# Mutating an antibody Fv against a bacterial transcriptional regulator

The surface that this antibody Fv covered on its target, a bacterial transcriptional regulator, combined aromatic and aliphatic side chains from strands, helices and loops with a scattering of lysine, arginine and aspartate. All structures and binding outcomes described here came from computation, and none was measured.

Target sequence: MGDFEVTRRTTIAADPARIHGFIDNFRQWRLWSPWEDADPQLARTYTGPESGLGARYTWRGNRKAGAGAMEIKADAEREIGIELVFEKPFKATNFVTFTLTPTAGGTEVTWRMTGTHSGLMGMLGKVFPIDNLIGKDFDKGLARLKTIAESA

Starting Fv: VH: EVQLLESGPELVRLGASVKVSCKASGYTDDYYLMYWVKQSHGKSLEWIGYILPYNGKTSYNQKFKGKATLTVDKSSSTAFMHLNSLTSEDSAVYYCARIIPPTFFKELIVYWGQGTSVTVSS VL: DIVMTQAAPSVPVTPGESVSISCRSSKSVLNEQEINLLYWFLQRPGQSPQLLIYRADVRASGVPDRFSGSGSGTAFTLRISKVEAEDVGVYYCMQTLELPWTFGGGTKLDVK

Modelled complex:
């Protein structure tokens, strides 16, 4: 049933630790996440540690942004695991991993998500390349992350 | 403001063919579904078929197989519907519609063209 | 083919009143994930259809909250509370569970 997977990659000319800091702190997502475009009036709540394992972010917004939560479930030097739960407009649970692989010119960042997308599993979902639609958001976010991480 | 612009009204002779176009505003990705709907005067809506621009795959209502052919020109973001061997029963308003499925932080969106009137005269 | 039936071809209504429009399908439109693949559209006079409701009860973007959908399986209702003059038009239900996709016959809302 929700066996989709989306993976996108980019190379960023910055150390893994700098990139890790933009991902493991949900307040920093406002600088790069493609999903921050959805509602300028988004209500955001941050609980738990400011960054890393157990950091939690909850949002509520307009019909595009819906409502949901993210929590860091694994936090290692080169891997960050996030549980992503949507409550609105429809319920879904997804698992997100960022992998930071050092390269000669910087870091290869891999953004991977797996999970259930029940609103997309109907007839319309069967005919669309849903992984490519979500992947476009990932490409946009990775491009913004690259810009910020390579600045100054 | 109009998101899908269909070609103008058509007055065509019995037995001829017609090609209706449906142009999407701006260049966007290929990940949407276009479908076509017939509305005869005083009657309900009939689904004709769909086309997926990213791979050209089509599916037709059996009632319209052999009557309608759906194609897409991705370079111009324009979908086409060709109707052949026209009869008076083909006189109708034809709509194109575009479905963008919901993904995370996106709602389901359905856009409709303004409709193309096709009148078949003897 | 799944036949969609809207038993009332028209319904008169006075602005400010509430109205319900029914749609029945010849087969359940509930998919294997228990999602109703049912839509409601409004076609105002001289205009193309517009989406009001999808998944039986989810309002589309920009649709006022006076519109609500309910029902499951084979029986569905579109409710309009406090009808306004702009709500005049023909309301259609549609299913996408099976090809061919099919519409109901339409219900005209005659706002007086």
């Amino acid at each position: 049933m929700g066996d989709f997977e989306v993976t996108r990659r980019t190379t960023i000319a910055a150390d893994p630790a700098r990139i890790h800091g933009f991902i493991d702190n949900f307040r920093q997502w406002r600088l790069w996440s493609p999903w921050e475009d959805a509602d300028p009036q988004l209500a955001r709540t941050y609980t738990g540690p400011e960054s890393g394992l157990g950091a939690r972010y909850t949002w509520r917004g307009n019909r595009k942004a819906g409502a949901g939560a993210m929590e860091i479930k694994a936090d290692a030097e080169r891997e960050i695991g996030i549980e992503l739960v949507f409550e609105k407009p429809f319920k879904a649970t997804n698992f997100v991993t960022f992998t930071l692989t050092p390269t000669a010119g910087g870091t290869e960042v891999t953004w991977r998500m797996t999970g259930t997308h029940s609103g997309l599993m109907g007839m319309l979902g069967k005919v669309f390349p849903i992984d490519n639609l979500i992947g476009k958001d990932f490409d946009k976010g990775l491009a913004r992350l690259k810009t910020i991480a390579e600045s100054a | 403001e109009v998101q899908l612009l269909e070609s103008g009204p058509e007055l065509v002779r019995l037995g001829a063919s017609v090609k209706v176009s449906c142009k999407a505003s701006g260049y966007t990705d290929d990940y949407y579904l276009m479908y076509w709907v017939k509305q005869s005067h005083g009657k309900s809506l009939e689904w004709i078929g769909y086309i997926l621009p990213y791979n050209g795959k089509t599916s037709y209502n059996q009632k319209f197989k052999g009557k309608a052919t759906l194609t897409v020109d991705k370079s111009s973001s324009t979908a086409f519907m060709h109707l052949n061997s026209l009869t008076s029963e083909d006189s109708a308003v034809y709509y194109c519609a575009r479905i963008i499925p919901p993904t995370f932080f996106k709602e389901l969106i359905v856009y409709w063209g303004q409709g193309t009137s096709v009148t078949v005269s003897s | 083919d799944i036949v969609m039936t809207q038993a009332a071809p028209s319904v008169p209504v006075t602005p400010g009143e509430s109205v319900s429009i029914s749609c029945r399908s010849s087969k359940s439109v509930l998919n294997e994930q228990e999602i109703n693949l049912l839509y409601w559209f409004l076609q105002r006079p001289g205009q193309s259809p517009q989406l009001l409701i999808y998944r039986a009860d989810v309002r589309a973007s920009g649709v006022p909250d006076r519109f609500s959908g309910s029902g499951s399986g084979t029986a569905f209702t579109l409710r309009i509370s406090k009808v306004e003059a702009e709500d005049v038009g023909v309301y259609y239900c549609m299913q996408t569970l099976e090809l061919p996709w099919t519409f109901g016959g339409g219900t005209k809302l005659d706002v007086k």

Residues are numbered sequentially along each chain, without an antibody numbering scheme. Binder residues carry the prefix VH or VL, and all others belong to the target. Each variant was made from the running best and compared with it.

## VH F105->G

Replacing VH F105 in CDR-H3 with glycine was predicted to destabilize the complex. The phenylalanine had rested against target W35, W59, A65 and F86, a largely aromatic cluster. Glycine has no side chain and loosens the backbone, so it probably left that cluster uncovered, although the variant could not be placed reliably on the target. The starting design remained the running best.

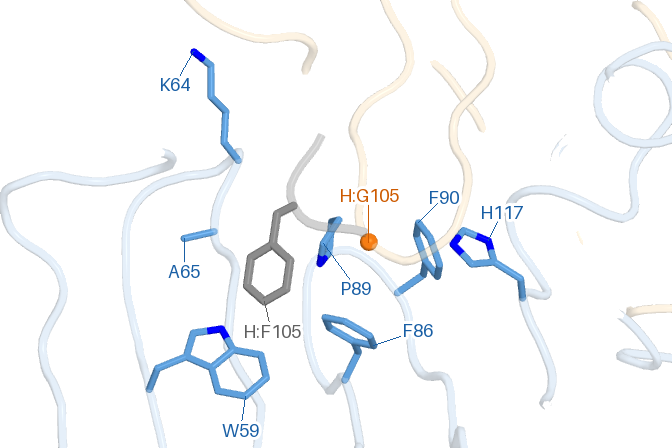
VH F105->G laid onto the earlier pose, with the old side chain in gray, the new residue in orange and target residues, including W59, A65 and F86, in blue. The close-ups each come from a single predicted structure, whose polar contacts are dashed; a bond that most other predictions lack is treated as absent in the text.

## VH F105->L

With leucine at the same position, the Fv was predicted to bind worse. No trustworthy structure emerged to show the new contacts. Leucine is hydrophobic but smaller than phenylalanine and lacks its flat face, which suggested that greasiness alone was not enough beside target W35, W59 and F86. VH F105 stayed.

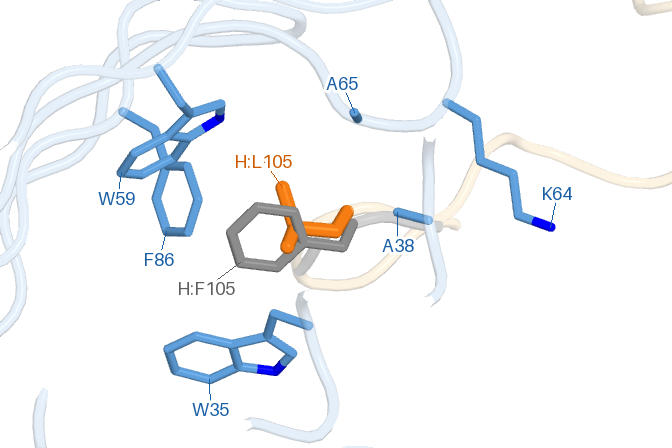
VH F105->L with target W35, A38, W59, K64, A65 and F86.

## VH L33->S

The modelled interaction got weaker when VH L33 in CDR-H1 became serine. The leucine had lain against target F128, and a short, polar serine would be expected to cover that ring poorly. The variant's position on the target was too uncertain to confirm this, and the mutation was dropped.

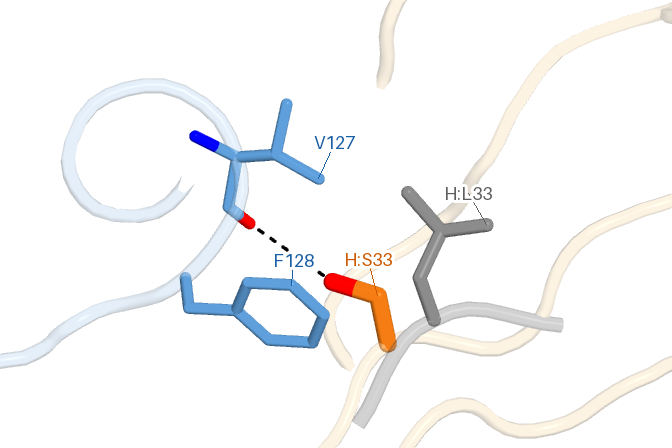
VH L33->S with target V127 and F128.

## VL R59->Q

Glutamine in place of VL R59 in CDR-L2 made the Fv more likely to bind, by the model. The arginine had formed a backbone hydrogen bond with target R63, but had also brought two positive charges close together. Glutamine hydrogen-bonded to R63 and nestled against it, so relief of repulsion was a plausible reason for the gain.

Elsewhere, VH Y54 gained a hydrogen bond to the V127 backbone, and VH I99 lost touch with L124. This variant became the running best.

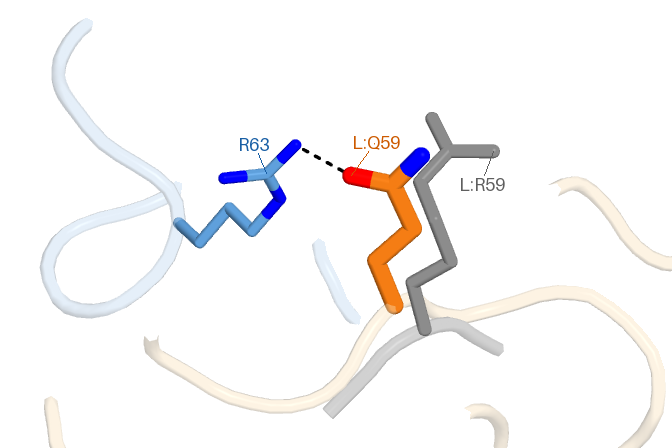
VL R59->Q with target R63.

## VL N31->M and VL L37->D

Two CDR-L1 mutations, VL N31->M and VL L37->D, were together predicted to stabilize the complex. The asparagine had only grazed target G119, whereas the longer, nonpolar methionine lay against G122 and M123. The aspartate kept the leucine's contact with M123 and added a hydrogen bond to its backbone, where an exposed amide would suit a carboxylate.

VH F104 also reached L120 and VL L97 reached M123, while VH Y54 lost its bond to V127. Both mutations were carried forward, though this comparison could not divide the credit.

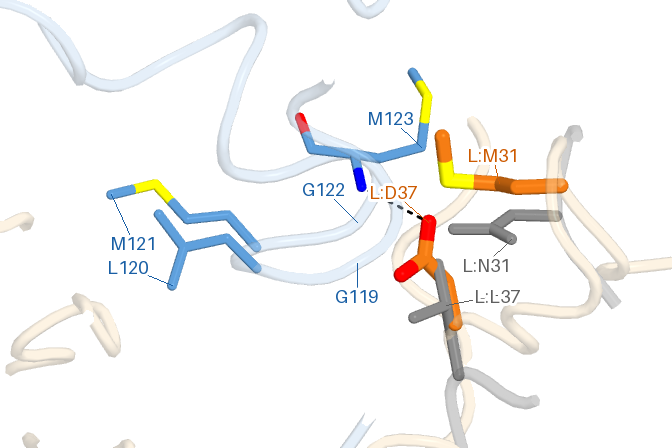
VL N31->M and VL L37->D with the target stretch from G119 to M123.

## VH F105->N and VL R55->V

The variant combining VH F105->N with VL R55->V was predicted to bind far worse. The phenylalanine had contacted target W35, A38, W59, A65 and F86, and the small, polar asparagine retained only W35. In CDR-L2, valine met F90 just as arginine had. Among other shifts, VL Q33 lost a hydrogen bond to S118.

Removal of the ring was the likelier cause, in line with the glycine and leucine variants, but the valine may have contributed. Neither mutation was kept.

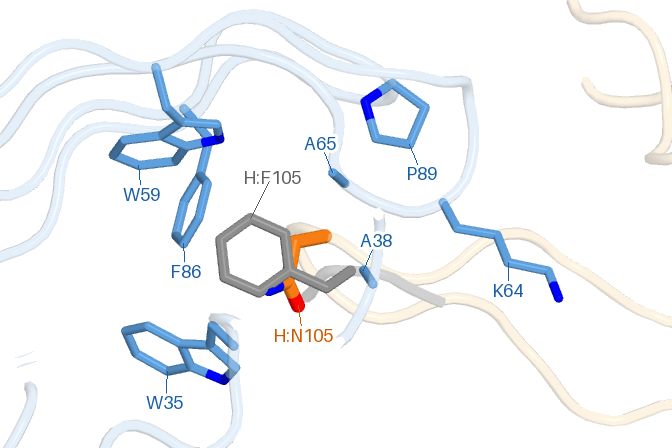
VH F105->N with target residues including W35, A38, W59, A65 and F86.

## VH Y50->N and VH I99->Y

Pairing VH Y50->N in CDR-H2 with VH I99->Y in CDR-H3 made the modelled interaction much weaker. VH Y50 had leaned on target V127, while VH I99 had only brushed L124 and F128. Asparagine may have been too short to reach V127, or the new tyrosine too bulky for its space. Without a dependable pose, both explanations remained guesses. The running best was unchanged.

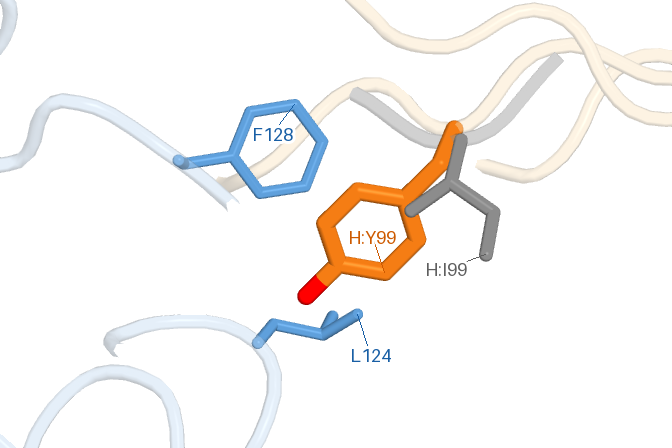
VH I99->Y laid onto the earlier pose, with target L124 and F128.

## VH G56->D and VL A60->Q

With VH G56->D in CDR-H2 and VL A60->Q in CDR-L2, the Fv was predicted to bind better. VH position 56 made no consistent target contact before or after, and VL position 60 stayed at the fringe of R63. The contacts did not explain the gain. Both mutations joined the running best.

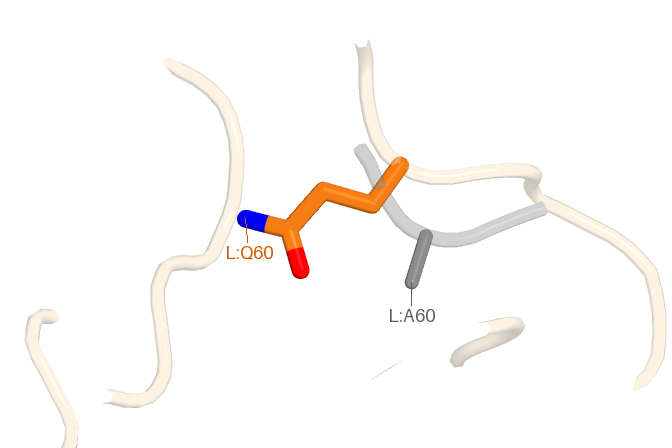
VL A60->Q, with no target residue near enough to be drawn.

## VH Y54->H and VL Q33->Y

By the model, VH Y54->H together with VL Q33->Y left the Fv less likely to bind. In CDR-H2, the smaller histidine kept little of the tyrosine's contact with target P129. In CDR-L1, the new tyrosine settled against T116 and S118, which glutamine had only skimmed.

Although other contacts formed with F128 and L120, VH D29 lost its salt bridge to K136, and VH F105 drew away from A38 and A65. The losses apparently outweighed the new packing, and the pair was discarded.

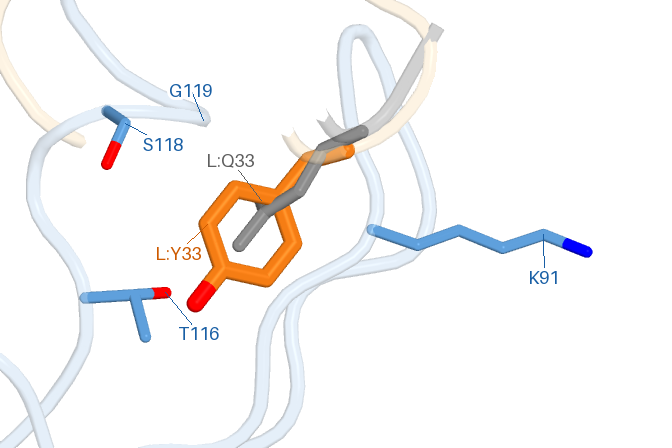
VL Q33->Y with target K91, T116, S118 and G119.

## VL D37->L

Returning VL D37 to its original leucine was predicted to destabilize the complex greatly. Leucine still touched target M123, but its side chain could not hydrogen-bond to the backbone there. Farther away, VH I99 gained F128, while VH L52 lost F128, VH P101 lost M121 and VH F104 lost F4.

Because VL M31 stayed in place, this variant isolated the aspartate's contribution. Its hydrogen bond may have helped to seat the whole Fv. VL D37 was retained.

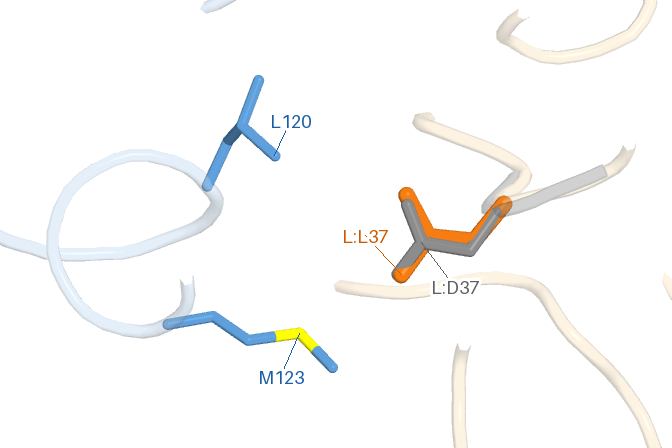
VL D37->L with target L120 and M123, the old binder laid onto the new pose.

## VL I35->V

Shortening VL I35 in CDR-L1 to valine made the modelled interaction stronger. Isoleucine had pressed against target S118 and G119, whereas valine made only glancing contact with those residues and G122. Less contact did not readily explain the gain, though the smaller branched side chain may have eased crowding against this helical stretch. The mutation was carried forward.

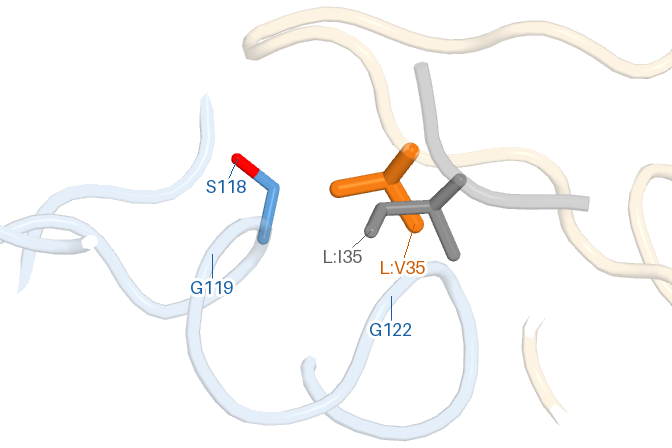
VL I35->V with target S118, G119 and G122.

## VH D29->S and VH E107->Y

An Fv carrying VH D29->S and VH E107->Y was far less likely to bind, by the model. In CDR-H1, the aspartate had held target K136 through a salt bridge and a backbone hydrogen bond, and serine made no lasting contact. In CDR-H3, the glutamate had touched K64, while tyrosine spread across R63, K64, A65, G66 and P89.

Meanwhile, VH F105 lost A65 and F86, and VH K106 lost its salt bridge to D137. The tyrosine may have displaced its loop neighbours, but that effect could not be separated from the loss of the aspartate. Both mutations were dropped.

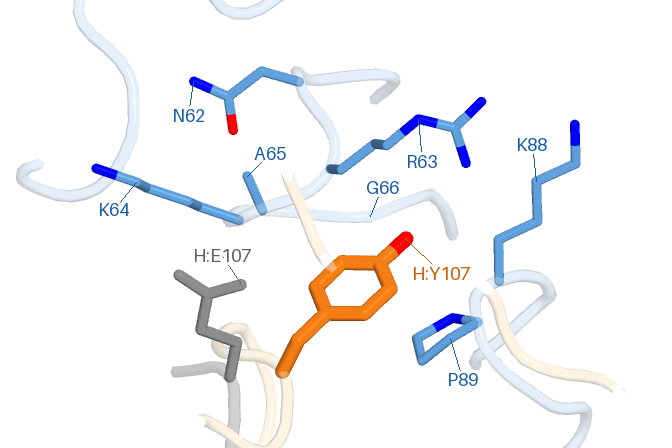
VH E107->Y with target residues including R63, K64, A65, G66 and P89.

## VH T103->Y

Tyrosine in place of VH T103 in CDR-H3 gave a variant predicted to bind worse. The threonine had touched target L133, and the larger ring reached I134 as well. Other residues gained contacts with L124 and K91, but VL M31 and VL D37 no longer lay against M123, and VL R55 lost F90. The extra bulk probably shifted the Fv at the expense of VL packing. VH T103 stayed.

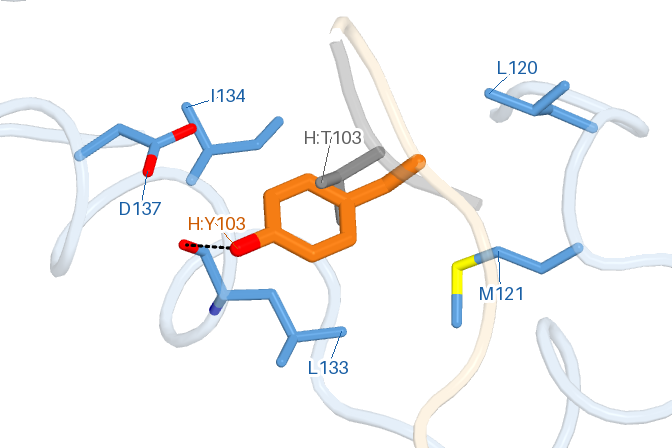
VH T103->Y with target L120, M121, L133, I134 and D137.

## VH F104->T

The modelled interaction got much weaker when VH F104 in CDR-H3 became threonine. The ring had occupied a hydrophobic pocket lined by target F4, W35, F86, N94, M113, L120 and I134. Threonine reached only F86, presumably leaving most of that space empty. Neighbouring VH F105 also lost A38 and A65, and VL R55 lost a hydrogen bond to the G119 backbone. The mutation was not kept.

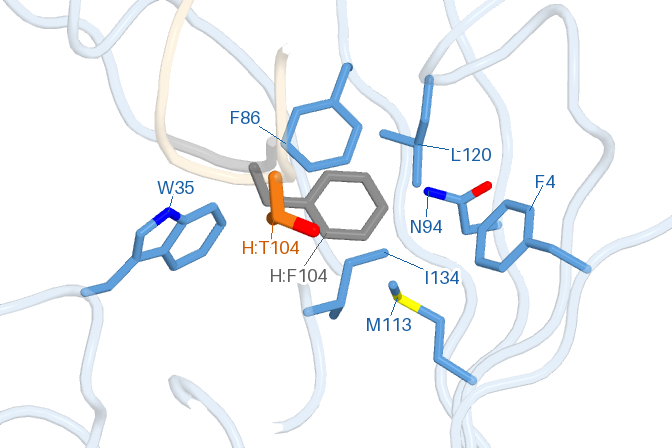
VH F104->T with target F4, W35, F86, N94, M113, L120 and I134.

## The final design

The overall best design carried VH G56->D together with VL N31->M, VL I35->V, VL L37->D, VL R59->Q and VL A60->Q. It was predicted to bind far better than the starting Fv, and its interface was modelled with confidence.

Final Fv: VH: EVQLLESGPELVRLGASVKVSCKASGYTDDYYLMYWVKQSHGKSLEWIGYILPYNDKTSYNQKFKGKATLTVDKSSSTAFMHLNSLTSEDSAVYYCARIIPPTFFKELIVYWGQGTSVTVSS VL: DIVMTQAAPSVPVTPGESVSISCRSSKSVLMEQEVNDLYWFLQRPGQSPQLLIYRADVQQSGVPDRFSGSGSGTAFTLRISKVEAEDVGVYYCMQTLELPWTFGGGTKLDVK

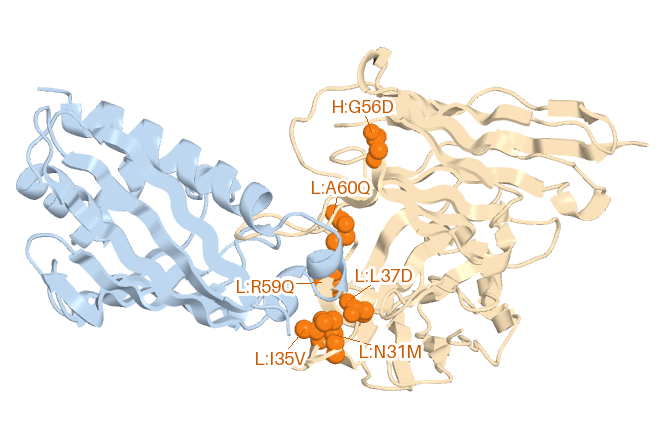
The whole final complex, with the target in pale blue, the binder in pale orange and the side chains that differ from the start as orange spheres.

## What this target wanted from a binder

The predictions favored aromatic rings in CDR-H3, with VH F104 in the pocket around target F4, M113 and I134, and VH F105 against W35, W59 and F86. Beside them, they preferred a compact threonine at VH 103 and a hydrophobic leucine at VH 33, facing F128. The best design also kept VH Y50 on V127, VH Y54 on P129 and the salt bridge from VH D29 to K136, although these positions were changed only in paired mutations.

In VL, the predictions favored aspartate at position 37 to bond with the M123 backbone, neutral glutamine at 59 beside R63, and the smaller valine at 35. VL M31, VL Q60 and VH D56 arrived in favorable pairs, so their individual value remained unknown.

The changes to avoid, by the model, were shrinking either CDR-H3 phenylalanine, placing a positive charge against R63 and giving up the hydrogen bond to M123. Every variant that introduced a tyrosine also fared worse, even when the ring visibly gained contacts, so new packing had to be weighed against what the rest of the interface lost.